Shaping a nanobody against a single-strand DNA-binding protein

The starting design is a nanobody of 125 residues with no reliably predicted way of sitting on its target, a single-strand DNA-binding protein from Micrococcales. All structures and effects described here come from a structural model, so they are plausible predictions that no experiment has checked.

The target, possibly one domain of the full protein: MSAPAPAEAPPDLNEVRLVGRVSGEPAERVLPSGDPIVTLRVVVRRKASTARRNAAPVDTIDVACFSATTRRRAAALTADTVVEVEGSLRRRFFRTAQGAASRYEVEAASVRRVKG

The starting nanobody: QVQLQESGGGLVQAGGSLRLSCTTSGFNLGWFALSWFRQAPGEEREFVGAIITWMGLTDYADSVKGRFTISRDNAKNTFYLQMNSLKTEDTAVYYCAAGDPFIDSLLDEKEYKYWGQGTQVTVSS

The two are predicted to dock like this:
């Protein structure tokens, strides 16, 4: 086993993969800009060893679908469907009267059902 | 098409209460930043408060915090501004607005694409 050659600095990486269950129904909507989106929530269970007392055992992750392909696939999903989402983590900052706030969401690059 | 219309304005004595309504059509309330602004004569329009429903976040200007509350009723496509303990300084035309859920500032009126026509609130001493 040989040592790897020196390499250029790696490019930035922002990749998220989730496998979980759809919570509720995906929501189709049109933004004030006129652009369509589909949003969904994906419930992912936490490992028991990381759960705190009285903490929720799951995370509910917001997923936004902007492309025609991901919107179509997301819109076809129903509650409790097991899905795989690949995409990127987006932190969006916004100002409030109380100062800066932020939220995180996954911007989907792909959405697919997970077969049994 | 998206439309917003305010109602519920009027004349009220200082210390009184008033509830403004913003009836909306053409969109789902839960997917917008929903806000109230106001403008007194000779002044610039100023932020009053906002709700971002999918985050459970409400935000209020310091001048109204503790006295004003924003709420919504999705079944009626309406959101509200409950104004309590009114002061003469609250006299203004009140506007409701709706903006892109990916807005950069709740306070910046340029972030809000849709606006109502305004309703007058006059607080007498």
């Amino acid at each position: 086993m040989s040592a790897p050659a020196p390499a250029e600095a790696p490019p930035d990486l922002n990749e998220v993969r989730l496998v979980g269950r759809v919570s509720g129904e995906p929501a189709e909507r049109v933004l004030p800009s006129g652009d369509p989106i589909v949003t969904l929530r994906v419930v992912v269970r936490r490992k028991a060893s990381t759960a705190r007392r009285n903490a929720a055992p799951v995370d509910t992750i917001d997923v936004a679908c902007f492309s025609a392909t991901t919107r179509r696939r997301a819109a076809a999903l129903t509650a409790d469907t097991v899905v795989e989402v690949e995409g990127s983590l987006r932190r969006r900052f916004f100002r409030t009267a109380q100062g800066a706030a932020s939220r995180y969401e996954v911007e989907a690059a792909s959405v697919r059902r997970v077969k049994g | 098409q998206v439309q917003l219309q305010e109602s519920g304005g009027g004349l009220v004595q200082a210390g009184g209460s008033l509830r403004l309504s913003c009836t909306t059509s053409g969109f789902n309330l839960g997917w917008f930043a929903l806000s109230w602004f106001r403008q007194a004569p000779g002044e610039e329009r100023e932020f009053v408060g906002a709700i971002i429903t999918w985050m459970g976040l409400t935000d209020y200007a310091d001048s109204v915090k503790g006295r004003f509350t924003i709420s919504r009723d999705n079944a009626k496509n309406t959101f509200y501004l409950q104004m309590n303990s009114l002061k003469t300084e609250d006299t203004a035309v009140y506007y409701c607005a709706a903006g892109d859920p990916f807005i950069d500032s709740l306070l910046d009126e340029k972030e809000y694409k849709y606006w109502g026509q305004g309703t007058q609130v006059t607080v007498s001493s």

Residues are numbered sequentially along each chain, not by an antibody scheme. Each variant is made from the template, the best design so far, and all replacements are in the binder.

What happens when F102V and Y114L swap two aromatic side chains in CDR3 for smaller aliphatic ones? The variant is predicted to bind worse. Neither it nor the starting design settles into a definite position on the target, so contacts cannot explain the difference. The starting design remains the template.

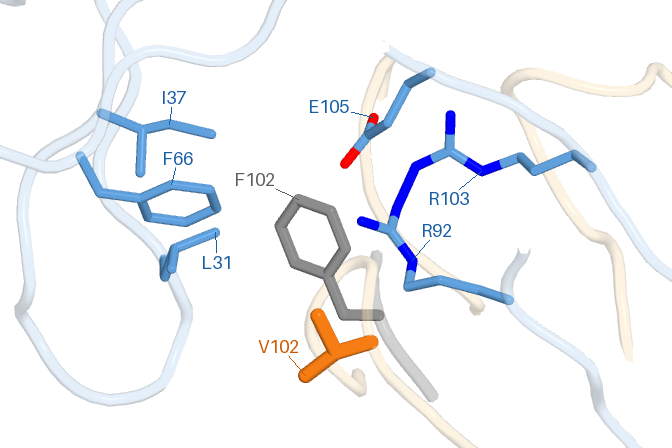
F102V, with the old side chain in gray, the new in orange, and target residues including I37, R92 and E105 in blue. Here and below, any dashes link polar atoms that lie close in one sampled model; the text follows the consensus of the predictions, so the two can differ.

How about W54L in CDR2 together with F102Y in CDR3? This pair is predicted to bind better and becomes the template. The binder now has a defined placement, in which L54 grazes target D62 while Y102 rests against target I37, R92 and E105. Y102 also hydrogen bonds to E105. Tyrosine's added hydroxyl suits a carboxylate partner and may help anchor the loop, though neither replacement is tested alone.

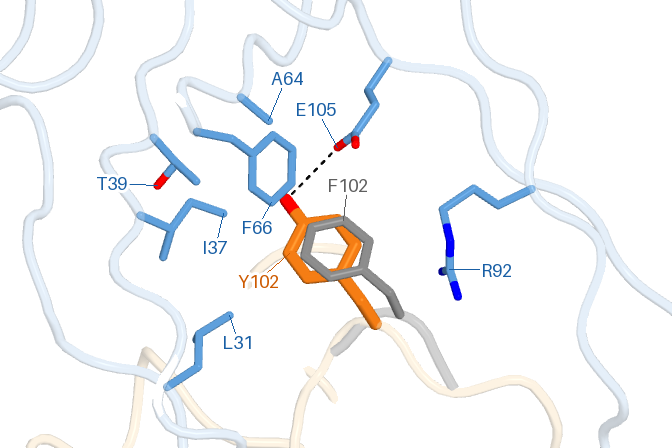
F102Y among target L31, I37, T39, R92 and E105.

Do two conservative replacements, M55I in CDR2 and D104E in CDR3, make a difference? Predicted binding is worse, and both are dropped. In the template, M55 lies against target F94 and R103, and D104 forms a backbone-to-backbone hydrogen bond with target R95. The variant has no reliable placement. Isoleucine's branching or glutamate's extra length could be responsible.

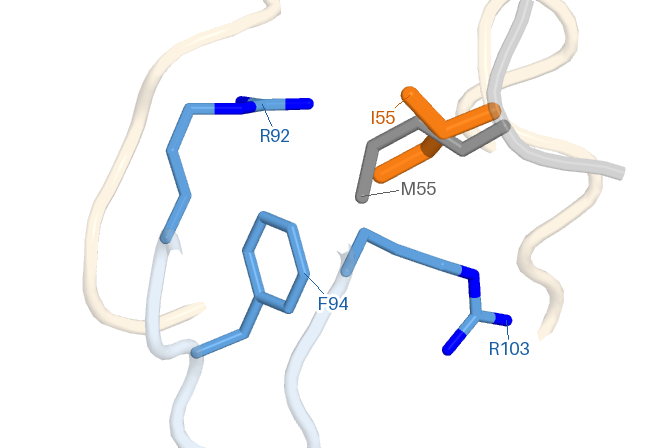
M55I beside target R92, F94 and R103.

What follows from combining L106E and Y114L in CDR3? The variant is predicted to bind worse, so the template stays. L106 touches target T96 and pairs its backbone with that of target R95, whereas Y114 has no lasting contact. With both replaced, the binder's position becomes uncertain. A charge may be unwelcome at 106, although Y114L could also contribute.

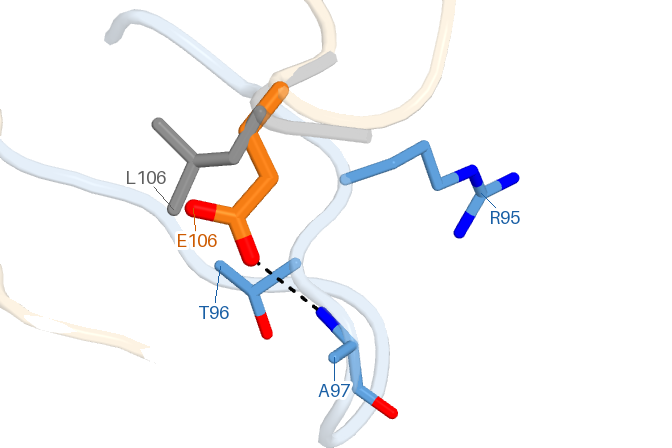
L106E with target R95, T96 and A97.

Suppose M55I is paired with S105T in CDR3? The model predicts far worse binding, and neither is kept. M55's contacts with target F94 and R103, and S105's light touch on target R95, give way to an unresolved placement. Both new side chains branch close to the backbone, which may restrict the shapes these loops can take.

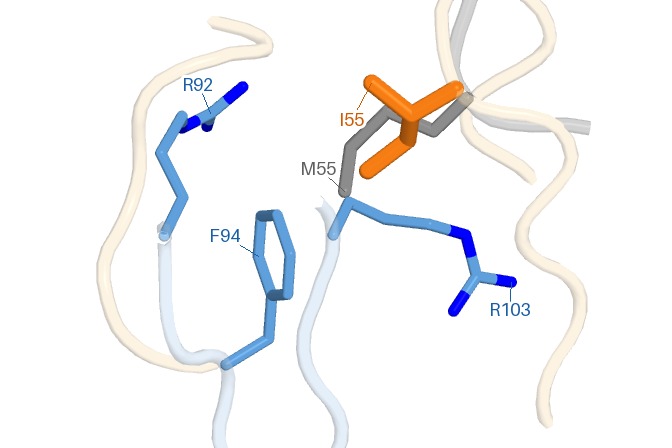
M55I near target R92, F94 and R103.

What do F32E in CDR1 and G56N in CDR2 do? They leave predicted binding about the same, and the template is unchanged. Neither position holds a consistent contact with the target before or after, which may explain the tolerance. Elsewhere, the backbone of binder P101 gains a hydrogen bond to target R103, without evident net benefit.

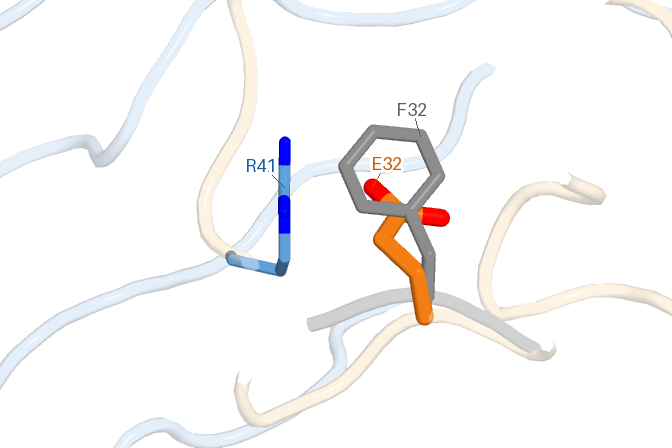
F32E near target R41, with the old binder laid onto the new pose.

And if F32Y comes with P101I in CDR3? This variant is predicted to bind far better and takes over as the template. P101 only brushes target R92, but I101 hydrogen bonds to it through its backbone and leans on target R103. Y32 makes slight contact with target R29. Binder W31 also gains contact with target L40, and binder I52 with target F94. Removing proline frees the backbone and may let CDR3 seat more closely, but the tyrosine's share cannot be separated out.

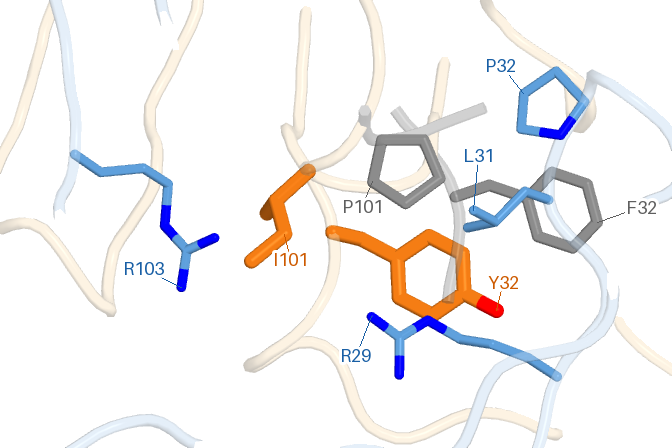
P101I and F32Y with target R29, L31, P32 and R103.

How does CDR2 respond to I52M and T53W? Binding is predicted to be better, and both join the template. M52 lies against target F94, as I52 does, while neither residue at 53 keeps contact with the target. The backbones of binder G30 and I101 gain hydrogen bonds to target R41 and R103, respectively. Meanwhile, binder M55 leaves target F94 and R103, and binder L57 leaves F94. The benefit may therefore come indirectly, from a shift in how the loops sit.

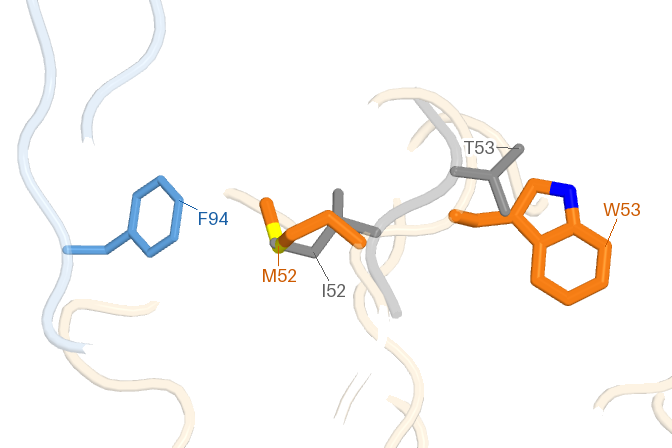
I52M and T53W with target F94.

What comes of N28T in CDR1 plus L54I in CDR2? The pair is predicted to bind worse and is set aside. T28 loses the faint contacts of N28 with target E25 and A27, while I54 keeps leucine's contact with target R41. Binder M55 and L57 return to the target, but the G30 backbone loses its hydrogen bond to R41. This partial reversal of the previous shift may account for the decline.

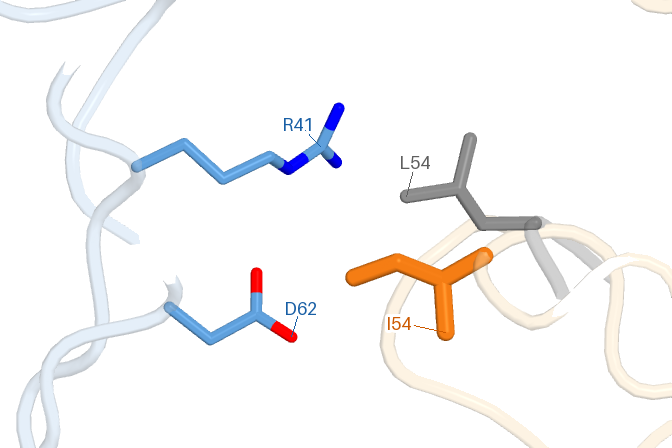
L54I beside target R41 and D62.

What if Y102R and L106D put two charges into CDR3? Predicted binding becomes far worse, and the template stands. Its Y102 nestles among target L31, I37, T39, R92, R103 and E105, while its L106 covers target F94 and T96. The variant finds no dependable position. Arginine near two target arginines and aspartate against an aromatic ring both seem poor chemical matches.

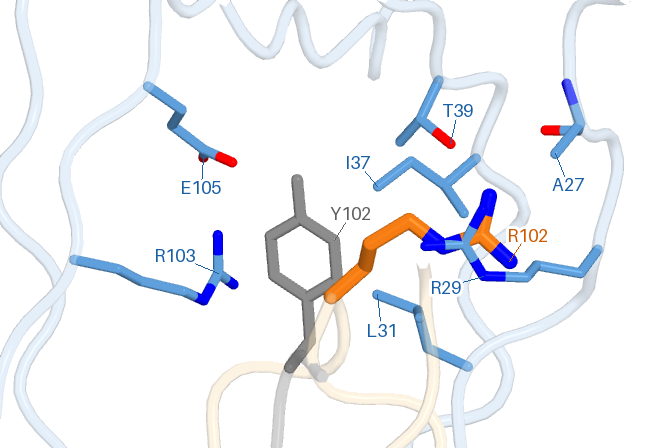
Y102R among target R29, L31, I37, R103 and E105, with the variant laid onto the template's pose.

How do the uncharged replacements Y102W and S105Q fare in the same loop? They too are predicted to bind far worse and are discarded. In the template, Y102 hydrogen bonds to target E105 and S105 sits against target R95, but the variant cannot be placed with confidence. Tryptophan is bulkier than tyrosine and lacks its hydroxyl, and glutamine may overfill the serine's space.

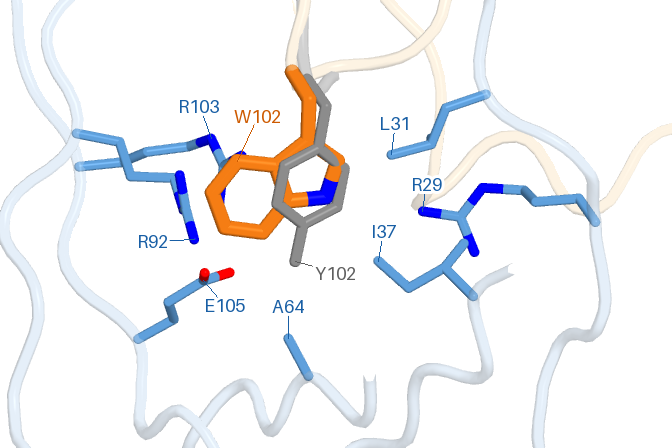
Y102W among target L31, I37, R92 and E105, with the variant laid onto the template's pose.

What is the effect of G30E and W31F in CDR1? The variant is expected to bind far worse and is not carried forward. E30 trades glycine's backbone hydrogen bond to target R41 for a salt bridge with it. W31 spans target A27, R29, T39, L40, R41 and D62, whereas F31 no longer reaches L40, R41 or D62. Binder Y102 and D104 gain a backbone hydrogen bond and a salt bridge, respectively, to target R92. These polar gains may be too little to offset the smaller ring's lost coverage.

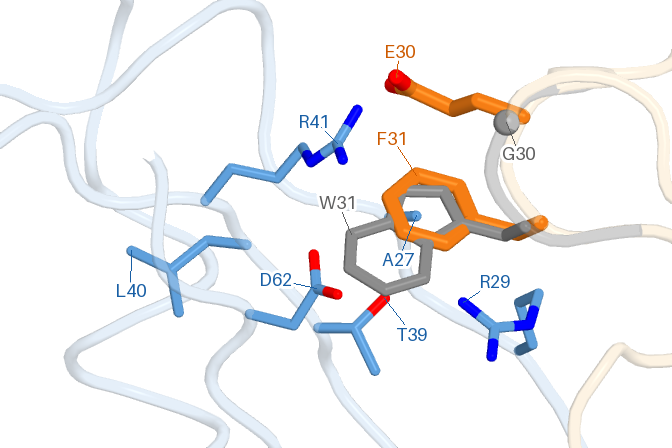
W31F and G30E with target A27, R29, T39, L40, R41 and D62.

What about G30W in CDR1 with D104I in CDR3? Predicted binding hardly changes, so the template is retained. W30 lies against target R41 and hydrogen bonds to target D62, in place of glycine's backbone bond to R41. I104 preserves the backbone pairing with target R95, which needs no particular side chain. Binder M55 regains target F94 and R103, binder L54 loses R41, and binder Y102 exchanges target T39 for F66. Gains and losses appear to balance.

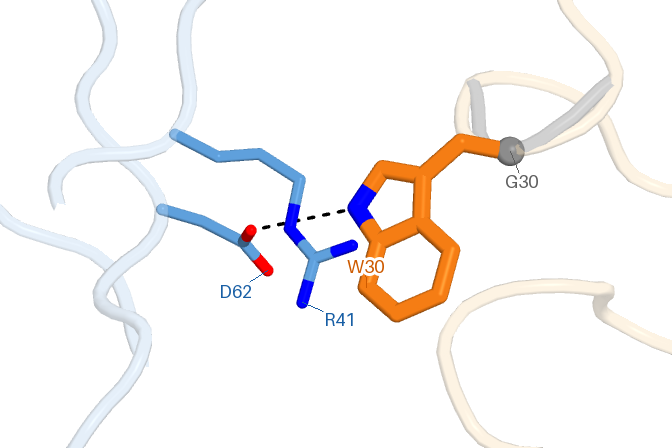
G30W beside target R41 and D62.

Where do N28V and W31Q, both in CDR1, lead? They lead to far worse predicted binding, and both are rejected. V28 gives up the light contacts with target E25 and A27, and Q31 keeps only target A27 and R29 from tryptophan's broad footprint. The G30 backbone bond to target R41 also goes. Binder M55, L57 and L107 pick up contacts, but the result again suggests that the large ring at 31 matters.

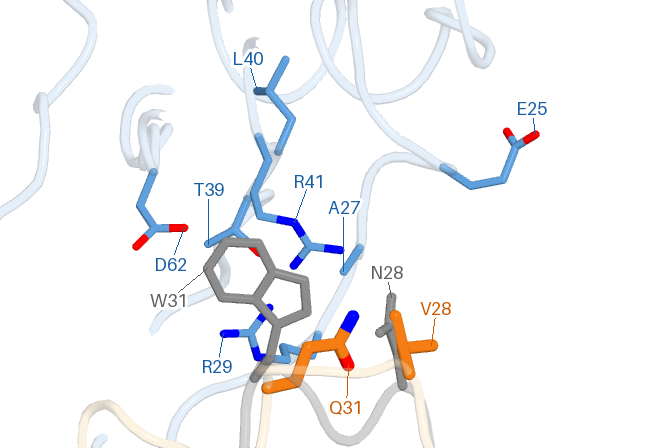
W31Q and N28V with target residues including E25, A27, R29 and R41.

How does the design take L54H in CDR2 and D100N in CDR3? It is predicted to bind far worse, and the template holds. H54 still touches target R41. D100 lies against target R29 and L31 and forms a salt bridge with R29, whereas neutral N100 instead hydrogen bonds to the backbone of target V30. Binder M55 regains target F94 and R103. Losing the charge pair is a likely cause, though histidine may add to the cost.

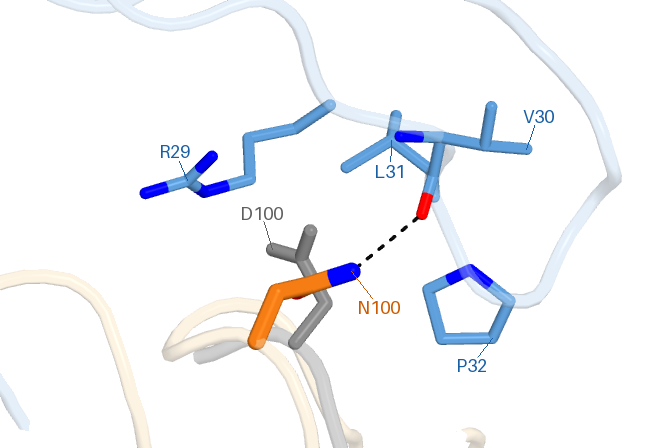
D100N with target R29, V30, L31 and P32.

What happens when M52W and D59E enlarge two CDR2 side chains? Far worse binding is predicted, and neither is adopted. W52 still meets target F94. E59 keeps aspartate's contact with target T96 and its hydrogen bond to the backbone of target A97, but no longer packs against A97. Binder L106 loses F94, while binder Y102 and D104 gain polar links to target R92. The added bulk may disturb the fit around F94.

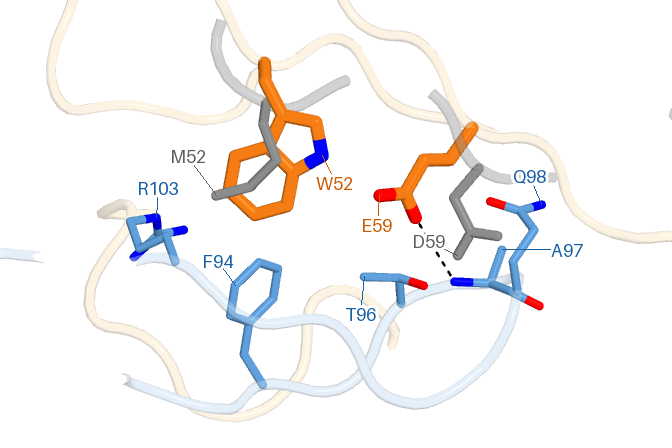
D59E and M52W with target F94, T96, A97, Q98 and R103.

The best design overall carries F32Y, I52M, T53W, W54L, P101I and F102Y. It is predicted to bind far better than the start, with a confidently modelled interface.

Its sequence: QVQLQESGGGLVQAGGSLRLSCTTSGFNLGWYALSWFRQAPGEEREFVGAIMWLMGLTDYADSVKGRFTISRDNAKNTFYLQMNSLKTEDTAVYYCAAGDIYIDSLLDEKEYKYWGQGTQVTVSS

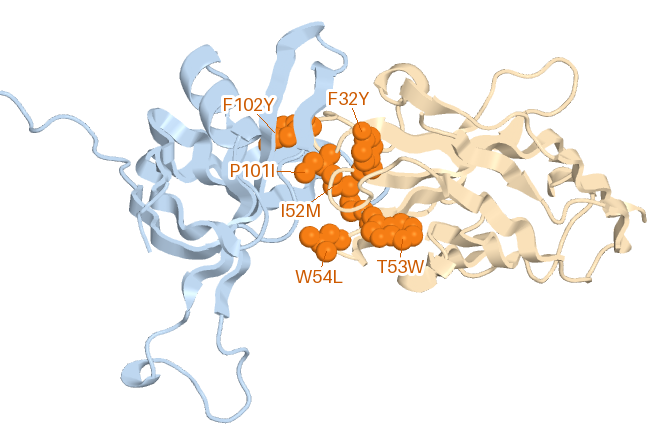
The whole final complex, with the target in pale blue, the binder in pale orange and the side chains that differ from the start as orange spheres.

The predictions favor a binder whose CDR3 lies along the target's strands. That means tyrosine at 102 to reach target E105, isoleucine rather than proline at 101 against target R103, and aspartate at 100 to pair with target R29. The backbones of binder 104 and 106 bond to target R95, with a small serine between them and leucines at 106 and 107 covering target F94, T96 and A97.

Around this loop, the favored binder has a broad tryptophan at 31, methionine at 52 against target F94, leucine at 54 against target R41 and aspartate at 59 beside target A97. Its framework residues Y60 and K65 hydrogen bond to target Q98.

Because the replacements come in pairs, the cautions are inferences. The predictions argue against shrinking binder W31, neutralizing D100, replacing Y102, putting a negative charge at 106, or adding bulk at 105 or at 52 and 59 together. They also suggest that a new salt bridge is a poor trade for close packing that is already in place.